Q: The target is a Sel1 repeat family protein from Pseudoxanthomonas winnipegensis: MYDALGRELLADRPRPMCTNTMTTKLKKSVGPYERAEREMSQAKPSLEKAYSYLIEAQSNFDPRADYALATWYLHGRFVRRNVRKSIRLLKSACDGKVPEACFDIAVLYETGVGVKKNPRRAAIYYLKAALLGEKSAANEVARCLYYGIGFSKDVVQARVWRASMSK

The starting nanobody, numbered sequentially, is: QVQLQESGGGLVQPGGSLRLSCAASGTIFRINPMGWYRQAPGKERELVASITRRGNTNYAESVEGRFTISRDNVKNTLYLQMNSLKPEDTAMYYCRDRGELSWGQGTQVTVSS

Computed backbone of the complex, before any changes:
């Protein structure tokens, strides 16, 4: 039973495009993530309502909801602080191609906040963030290449990464 | 209940300068990357400048060399120094920490033509 469902979900189906840019402003309706944003923009926002909208968006596989919830758990916004849960949510959002989530994971591994410090893993997540378009990560990748953190030391590639920040 | 309060906008002549400020009420200001965004009428919001905990900055190509983002971690305040302003810089400007859902009211910058 699980094999058929798991195989069908993994083997023959294209990955969902969570950043489907045909949402390139062809907006017909406001989804639960956008409702959470709207609630939080009010003068007296209800964190409870926004949380409920984020949970709904998460059930619809919106990786932006995972990222938002991760920041709430990281800092204890509305919910009790839980850095382990924050990291799980950041990983899910990063797998959903949210560049900021990949960058934030890298910072947590580099600083050791809530996880054992792991500069090698941080470097890998900095690279993933940079490849997804997080411009701040390119400078971190260059630094990691320059000093051989998580990669073999490569000053030439470090220079290439710094130039890609371009300006 | 993190609240972001933008200020410092106004009407200015082309070539002029403004300094935007963003006061944050949260205590976690220093860990999160921070950014300034703008939205001109009829356009999408765009990232103007960002700054990381390590102090690394990034700028939109249209503002590179003219705008400077900075932060004061003691006052929990983000700044945007805007020099050599152009009519194309006219927009509502917003600050936020990354991952924050809400957009504050913003501060209007108008560069008269």
């Amino acid at each position: 039973m699980y094999d058929a469902l798991g195989r069908e979900l993994l083997a023959d189906r294209p990955r969902p495009m969570c950043t489907n840019t045909m949402t390139t402003k062809l907006k017909k309706s406001v989804g639960p993530y956008e409702r959470a944003e709207r609630e939080m923009s009010q003068a007296k926002p209800s964190l409870e309502k926004a949380y409920s909208y984020l949970i709904e968006a998460q059930s619809n596989f919106d990786p932006r909801a995972d990222y938002a919830l991760a920041t709430w758990y990281l800092h204890g916004r509305f919910v009790r602080r839980n850095v382990r849960k924050s990291i799980r949510l950041l990983k899910s959002a990063c797998d959903g191609k949210v560049p900021e989530a990949c960058f934030d994971i890298a910072v947590l591994y580099e600083t050791g906040v809530g996880v054992k410090k792991n500069p090698r893993r941080a470097a890998i997540y900095y690279l993933k963030a940079a490849l997804l378009g997080e411009k701040s990560a390119a400078n971190e990748v260059a630094r990691c290449l320059y000093y051989g953190i998580g990669f073999s030391k490569d000053v030439v590639q470090a220079r290439v990464w710094r130039a890609s920040m371009s300006k | 209940q993190v609240q972001l309060q933008e200020s410092g906008g106004g009407l200015v002549q082309p070539g002029g300068s403004l300094r935007l400020s963003c006061a944050a009420s949260g205590t976690i200001f220093r860990i999160n990357p921070m950014g300034w965004y703008r939205q001109a009428p009829g356009k999408e919001r765009e990232l103007v400048a960002s700054i990381t905990r390590r102090g690394n900055t990034n700028y939109a190509e249209s503002v590179e060399g003219r705008f400077t983002i900075s932060r004061d971690n003691v006052k929990n305040t983000l700044y945007l120094q805007m020099n050599s302003l152009k009519p194309e810089d006219t927009a509502m400007y917003y600050c936020r920490d990354r991952g924050e859902l809400s957009w504050g009211q913003g501060t209007q910058v108008t560069v008269s033509s």

A: Every structure and binding outcome here is computed rather than measured.

Q: The first trial changes binder arginine 54 to valine and arginine 98 to histidine. Arg54 forms salt bridges with target Glu110 and Glu140, Arg98 with target Asp104 and Glu134. What happens?

A: Predicted binding is far weaker, and no reliable pose emerges. Losing both charges facing this acidic surface is the likely cause.

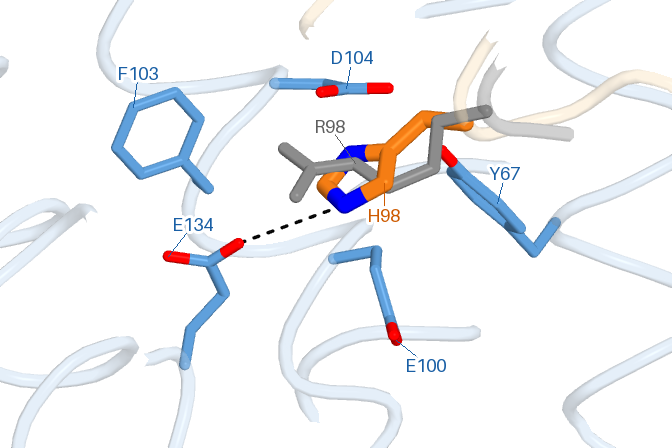
Arginine 98 (gray) to histidine (orange), near target Asp104 and Glu134 (blue). Only one of the repeated predictions is pictured each time, with dashes for its possible hydrogen bonds; the description keeps to bonds found in a majority of the models.

Q: What about binder arginine 30 to serine and glutamate 100 to serine? Arg30 has no steady contact; Glu100 pairs with target Arg77.

A: Predicted affinity increases greatly, making this the parent. Ser100 hydrogen-bonds to target Arg77 and makes a backbone hydrogen bond with Trp72, while Ser30 stays unengaged. A smaller residue may seat CDR3 better, though either mutation could contribute.

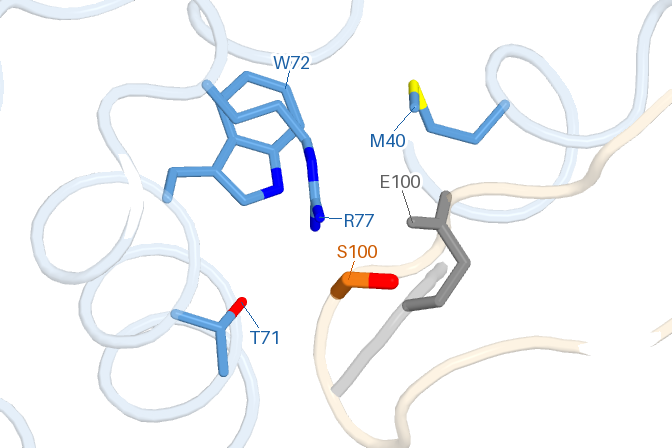
Glutamate 100 to serine, near target Trp72 and Arg77.

Q: And binder asparagine 32 to leucine? Asn32 hydrogen-bonds to target His75.

A: Computed binding goes up, and the mutation is kept. Leu32 lies against target Asp104 and Val107, and binder Ile28 gains target Leu74. Added nonpolar packing probably outweighs contacts lost elsewhere.

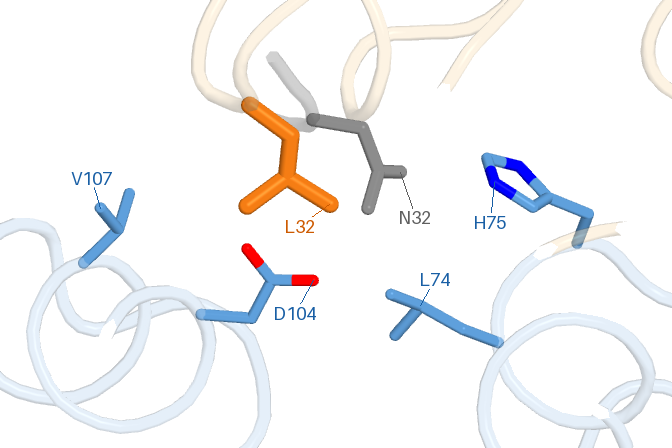
Asparagine 32 to leucine, near target His75, Asp104 and Val107.

Q: Next are binder isoleucine 28 to leucine, proline 33 to threonine and arginine 53 to histidine. On the target, Ile28 touches Leu74 and His75, Pro33 touches Phe103, and Arg53 pairs with Glu110.

A: The calculation favors this set, which becomes the parent. His53 rests against target Phe103 and Val107 and hydrogen-bonds to Glu110 and Tyr126. Leu28 adds a backbone hydrogen bond to target His75, binder Leu32 shifts onto that histidine, and Thr33 only grazes target Phe103. The polar ring of His53 may suit its mixed patch, but its contribution isn't isolated.

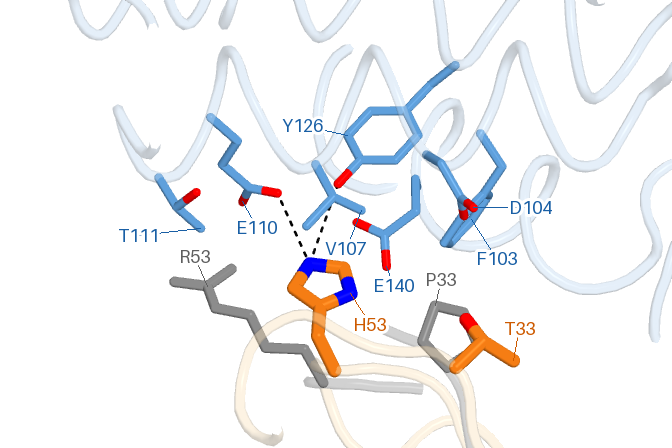
Arginine 53 to histidine and proline 33 to threonine, near target Phe103, Glu110 and Tyr126.

Q: How about binder isoleucine 31 to arginine, glycine 99 to aspartate and serine 100 to threonine? On the target, Ile31 contacts Val107, Thr111 and Val113, Gly99 skims Tyr67, Ala68 and Thr71, and Ser100 bonds to Trp72.

A: Together they are predicted to destabilize the complex severely. Asp99 gains a salt bridge with target Arg77, but Arg31 loses target Val107 and Thr100 loses the Trp72 bond. Charge on a largely nonpolar patch and a crowded CDR3 are plausible causes.

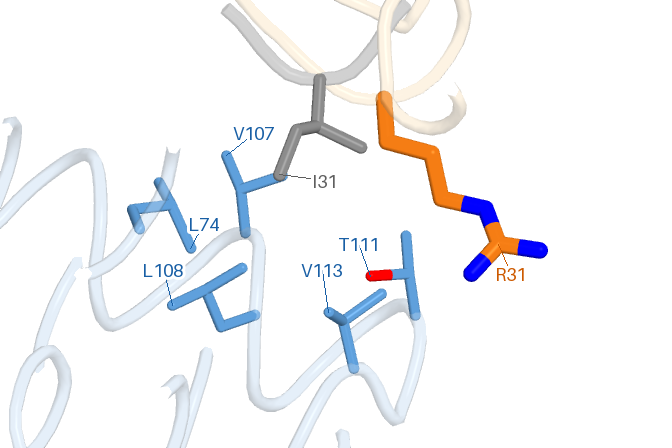
Isoleucine 31 to arginine, near target Val107, Thr111 and Val113.

Q: What does binder arginine 54 to tryptophan do? Arg54 bridges target Glu110 and Glu140, but sits near the target's positive Arg143.

A: Predicted affinity decreases. Trp54 hydrogen-bonds to target Glu110 and leans on Arg143, while binder His53 loses its Glu110 bond. Packing apparently cannot replace the salt bridges.

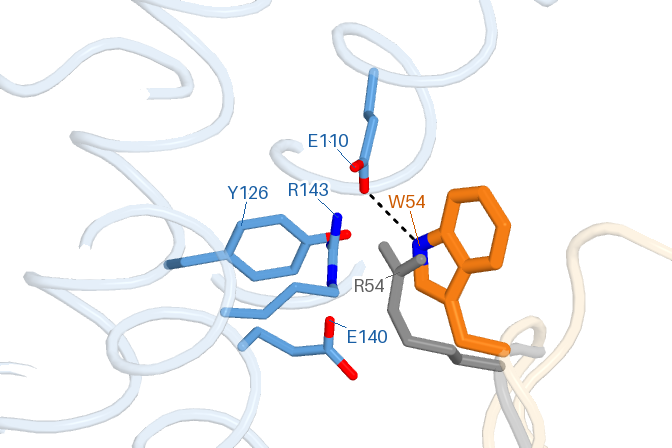
Arginine 54 to tryptophan, near target Glu110, Glu140 and Arg143.

Q: And binder leucine 28 to tyrosine? Leu28 holds target His75 through packing and a backbone hydrogen bond.

A: Computed binding is essentially unchanged, so the parent stays. Tyr28 meets target Leu74 and Val113 instead, and binder Thr27 bonds to target Arg81, seemingly an even trade.

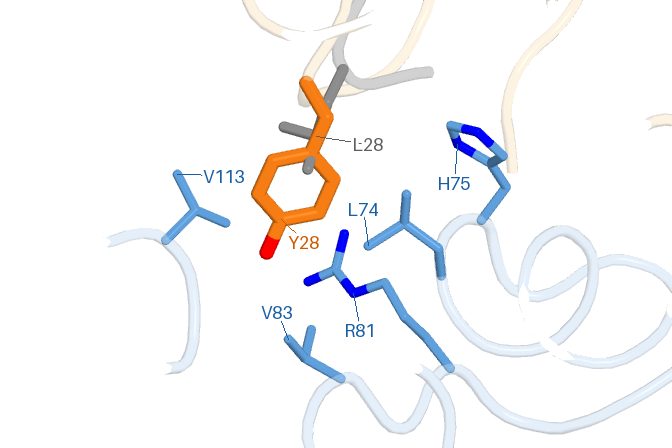
Leucine 28 to tyrosine, near target Leu74, His75 and Val113.

Q: Suppose binder leucine 28 goes to tryptophan, glycine 99 to asparagine and leucine 101 to aspartate? On the target, Leu28 holds His75, Gly99 brushes the Tyr67 helix, and Leu101 nestles among Tyr33, Ala36, Glu37, Met40 and Ala68.

A: This is strongly disfavored by the calculation, which finds no dependable pose. Aspartate in that mostly hydrophobic pocket is a likely problem, though the other mutations may share the blame.

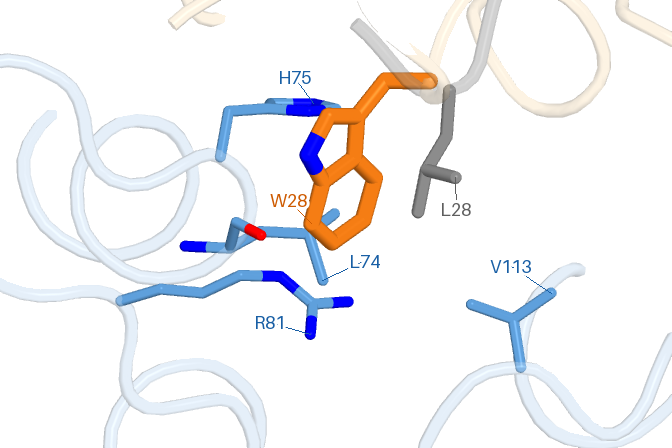
Leucine 28 to tryptophan, overlaid on the parent's pose near target Leu74 and His75.

Q: What of binder isoleucine 31 to methionine and serine 102 to isoleucine? Ile31 covers target Val107, Thr111 and Val113; Ser102 hardly reaches target Met40 and Arg77.

A: Predicted affinity holds level, and neither is kept. Met31 retains both valines, and Ile102 reaches target Leu47, Trp72 and Arg77. The contacts don't explain why this added packing brings no gain.

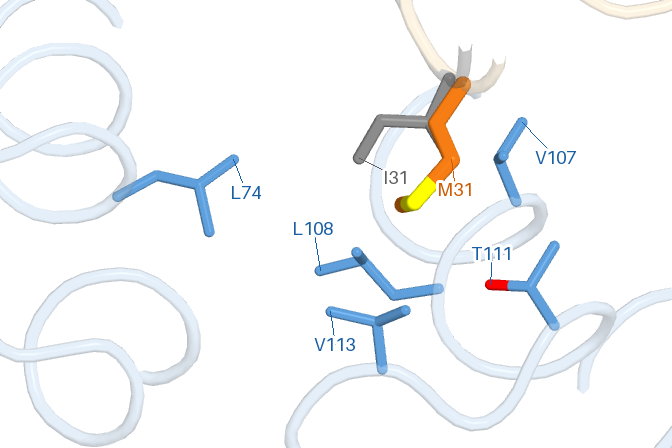
Isoleucine 31 to methionine, near target Val107 and Val113.

Q: Then binder isoleucine 31 to leucine, arginine 98 to glutamine and serine 100 to asparagine? Ile31 covers that same patch, Arg98 bridges target Asp104 and Glu134, and Ser100 bonds to target Trp72.

A: Computed binding goes down. Leu31 preserves its contacts, but Gln98 loses both salt bridges and Asn100 loses the backbone bond, so those polar losses probably matter most.

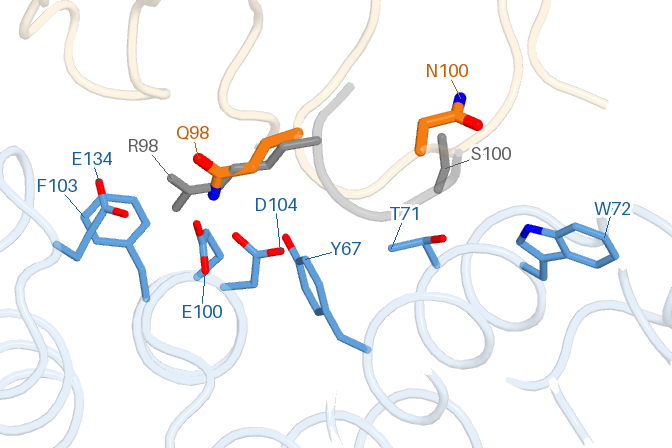
Arginine 98 to glutamine and serine 100 to asparagine, near target Trp72, Asp104 and Glu134.

Q: How does binder asparagine 58 to arginine fare? Asn58 hydrogen-bonds to target Ser136.

A: Predicted binding is about the same, and the parent stands. Arg58 lies along target Lys135, where repulsion may offset packing.

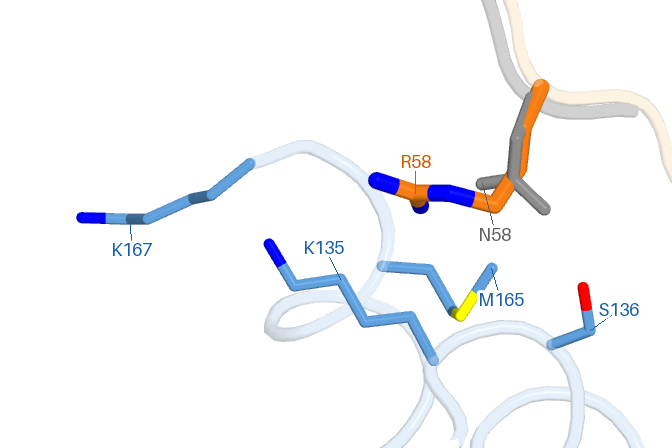
Asparagine 58 to arginine, near target Lys135 and Ser136.

Q: Consider binder leucine 32 to phenylalanine, histidine 53 to aspartate and serine 100 to tyrosine. On the target, Leu32 touches His75, His53 engages Phe103, Val107, Glu110 and Tyr126, and Ser100 bonds to Trp72.

A: Predicted affinity decreases sharply. Phe32 and Tyr100 keep those partners, but Asp53 retains only target Val107. Repulsion from target Glu110 seems likely, although the added aromatic bulk could also hurt.

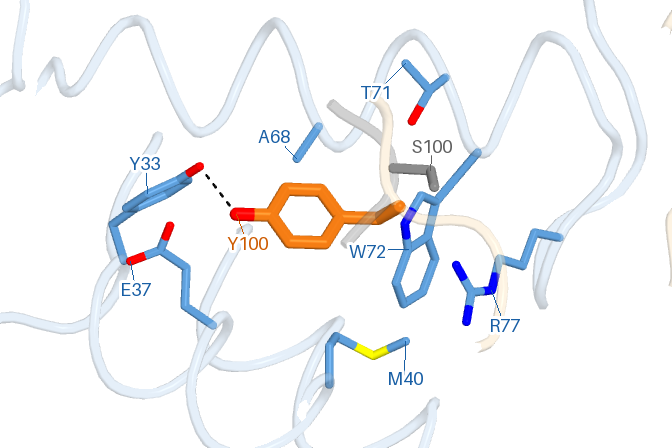
Serine 100 to tyrosine, near target Trp72 and Arg77.

Q: What if binder leucine 28 to tyrosine comes with asparagine 56 to leucine? Leu28 holds target His75; Asn56 touches target Asn139 and bonds to Glu140.

A: Computed binding hardly moves, leaving the parent in place. Tyr28 contacts target Leu74, Val83 and Val113, and Leu56 contacts target Ser136 and Asn139. Since Tyr28 alone is neutral, the Asn56 bond looks replaceable.

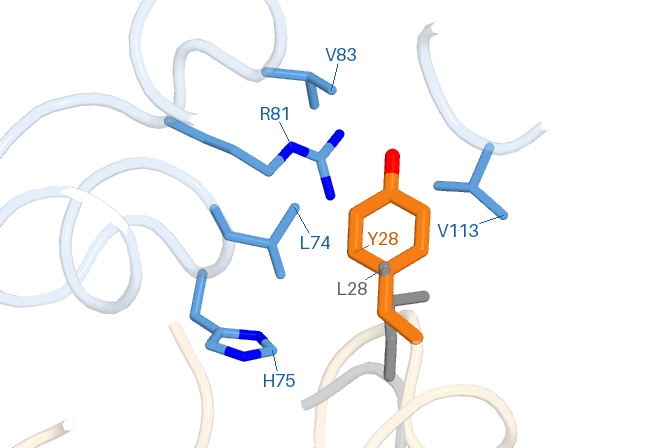
Leucine 28 to tyrosine, near target Leu74, Val83 and Val113.

Q: And binder histidine 53 to lysine with arginine 54 to tryptophan? Both old residues engage target Glu110, with His53 also on target Phe103 and Arg54 on Glu140.

A: The pair is predicted to destabilize the complex. Lys53 touches only target Val107 and Thr111, while Trp54 packs broadly and bonds to target Tyr126. Lysine apparently fails to restore the missing salt bridges from next door.

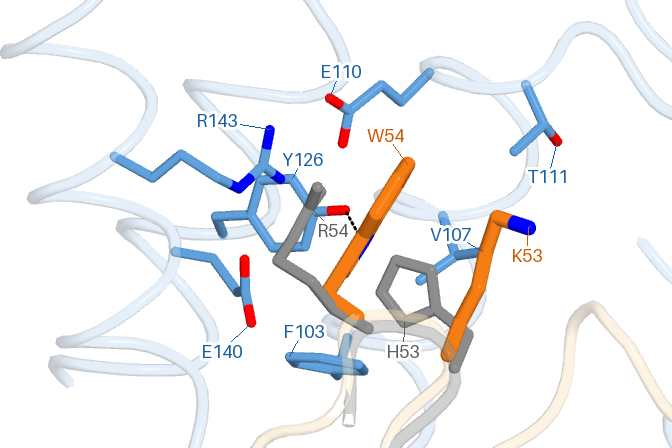
Histidine 53 to lysine and arginine 54 to tryptophan, near target Val107, Glu110 and Tyr126.

Q: What about binder arginine 54 to phenylalanine, where Arg54 bridges target Glu110 and Glu140?

A: Predicted binding is weaker. Phe54 sits against target Glu110 and Arg143 without charge pairing, again suggesting that this site prefers a positive side chain.

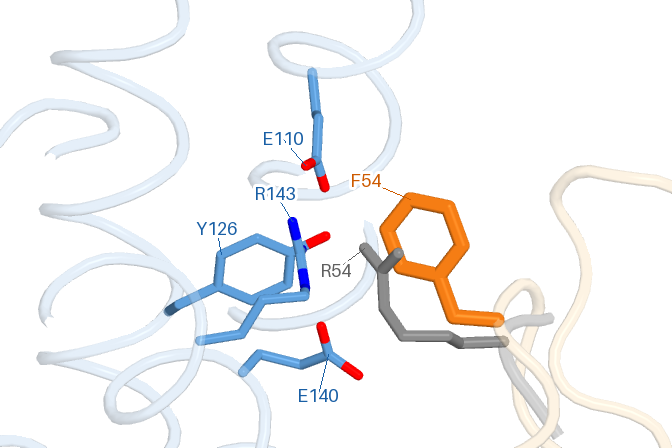
Arginine 54 to phenylalanine, near target Glu110, Glu140 and Arg143.

Q: Which design comes out best?

A: The parent from the fourth trial, with far stronger predicted binding than the start. It carries Leu28, Ser30, Leu32, Thr33, His53 and Ser100: QVQLQESGGGLVQPGGSLRLSCAASGTLFSILTMGWYRQAPGKERELVASITHRGNTNYAESVEGRFTISRDNVKNTLYLQMNSLKPEDTAMYYCRDRGSLSWGQGTQVTVSS

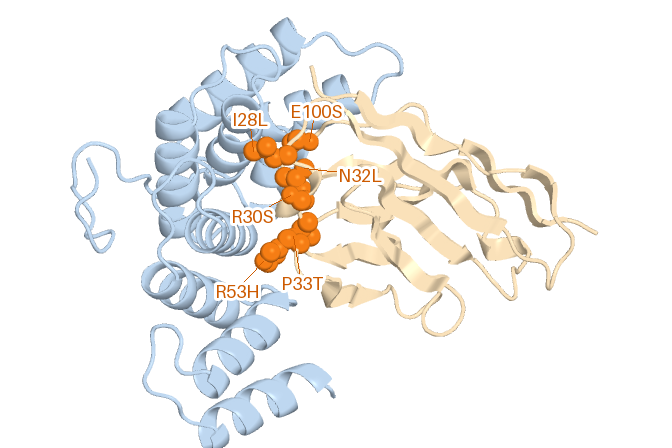
The final complex, target pale blue and binder pale orange, with mutated side chains as orange spheres.

Q: So what does this target want from a binder?

A: The predictions favor arginines at binder positions 54 and 98, each bridging acidic target residues. They favor hydrophobic side chains at 31, over target Val107 and Val113, and at 101, in the pocket around target Met40. Binder His53 and a small Ser100 belong to the favored combinations, and leucine beats asparagine at 32. Of these positions, only 32 and 54 are tested alone.

Binder positions 28, 56, 58 and 102 tolerate some change. The calculation disfavors aromatic replacements for Arg54, and combinations that remove Arg98, put charge at 31 or 101, place aspartate at 53, or enlarge Gly99 or Ser100.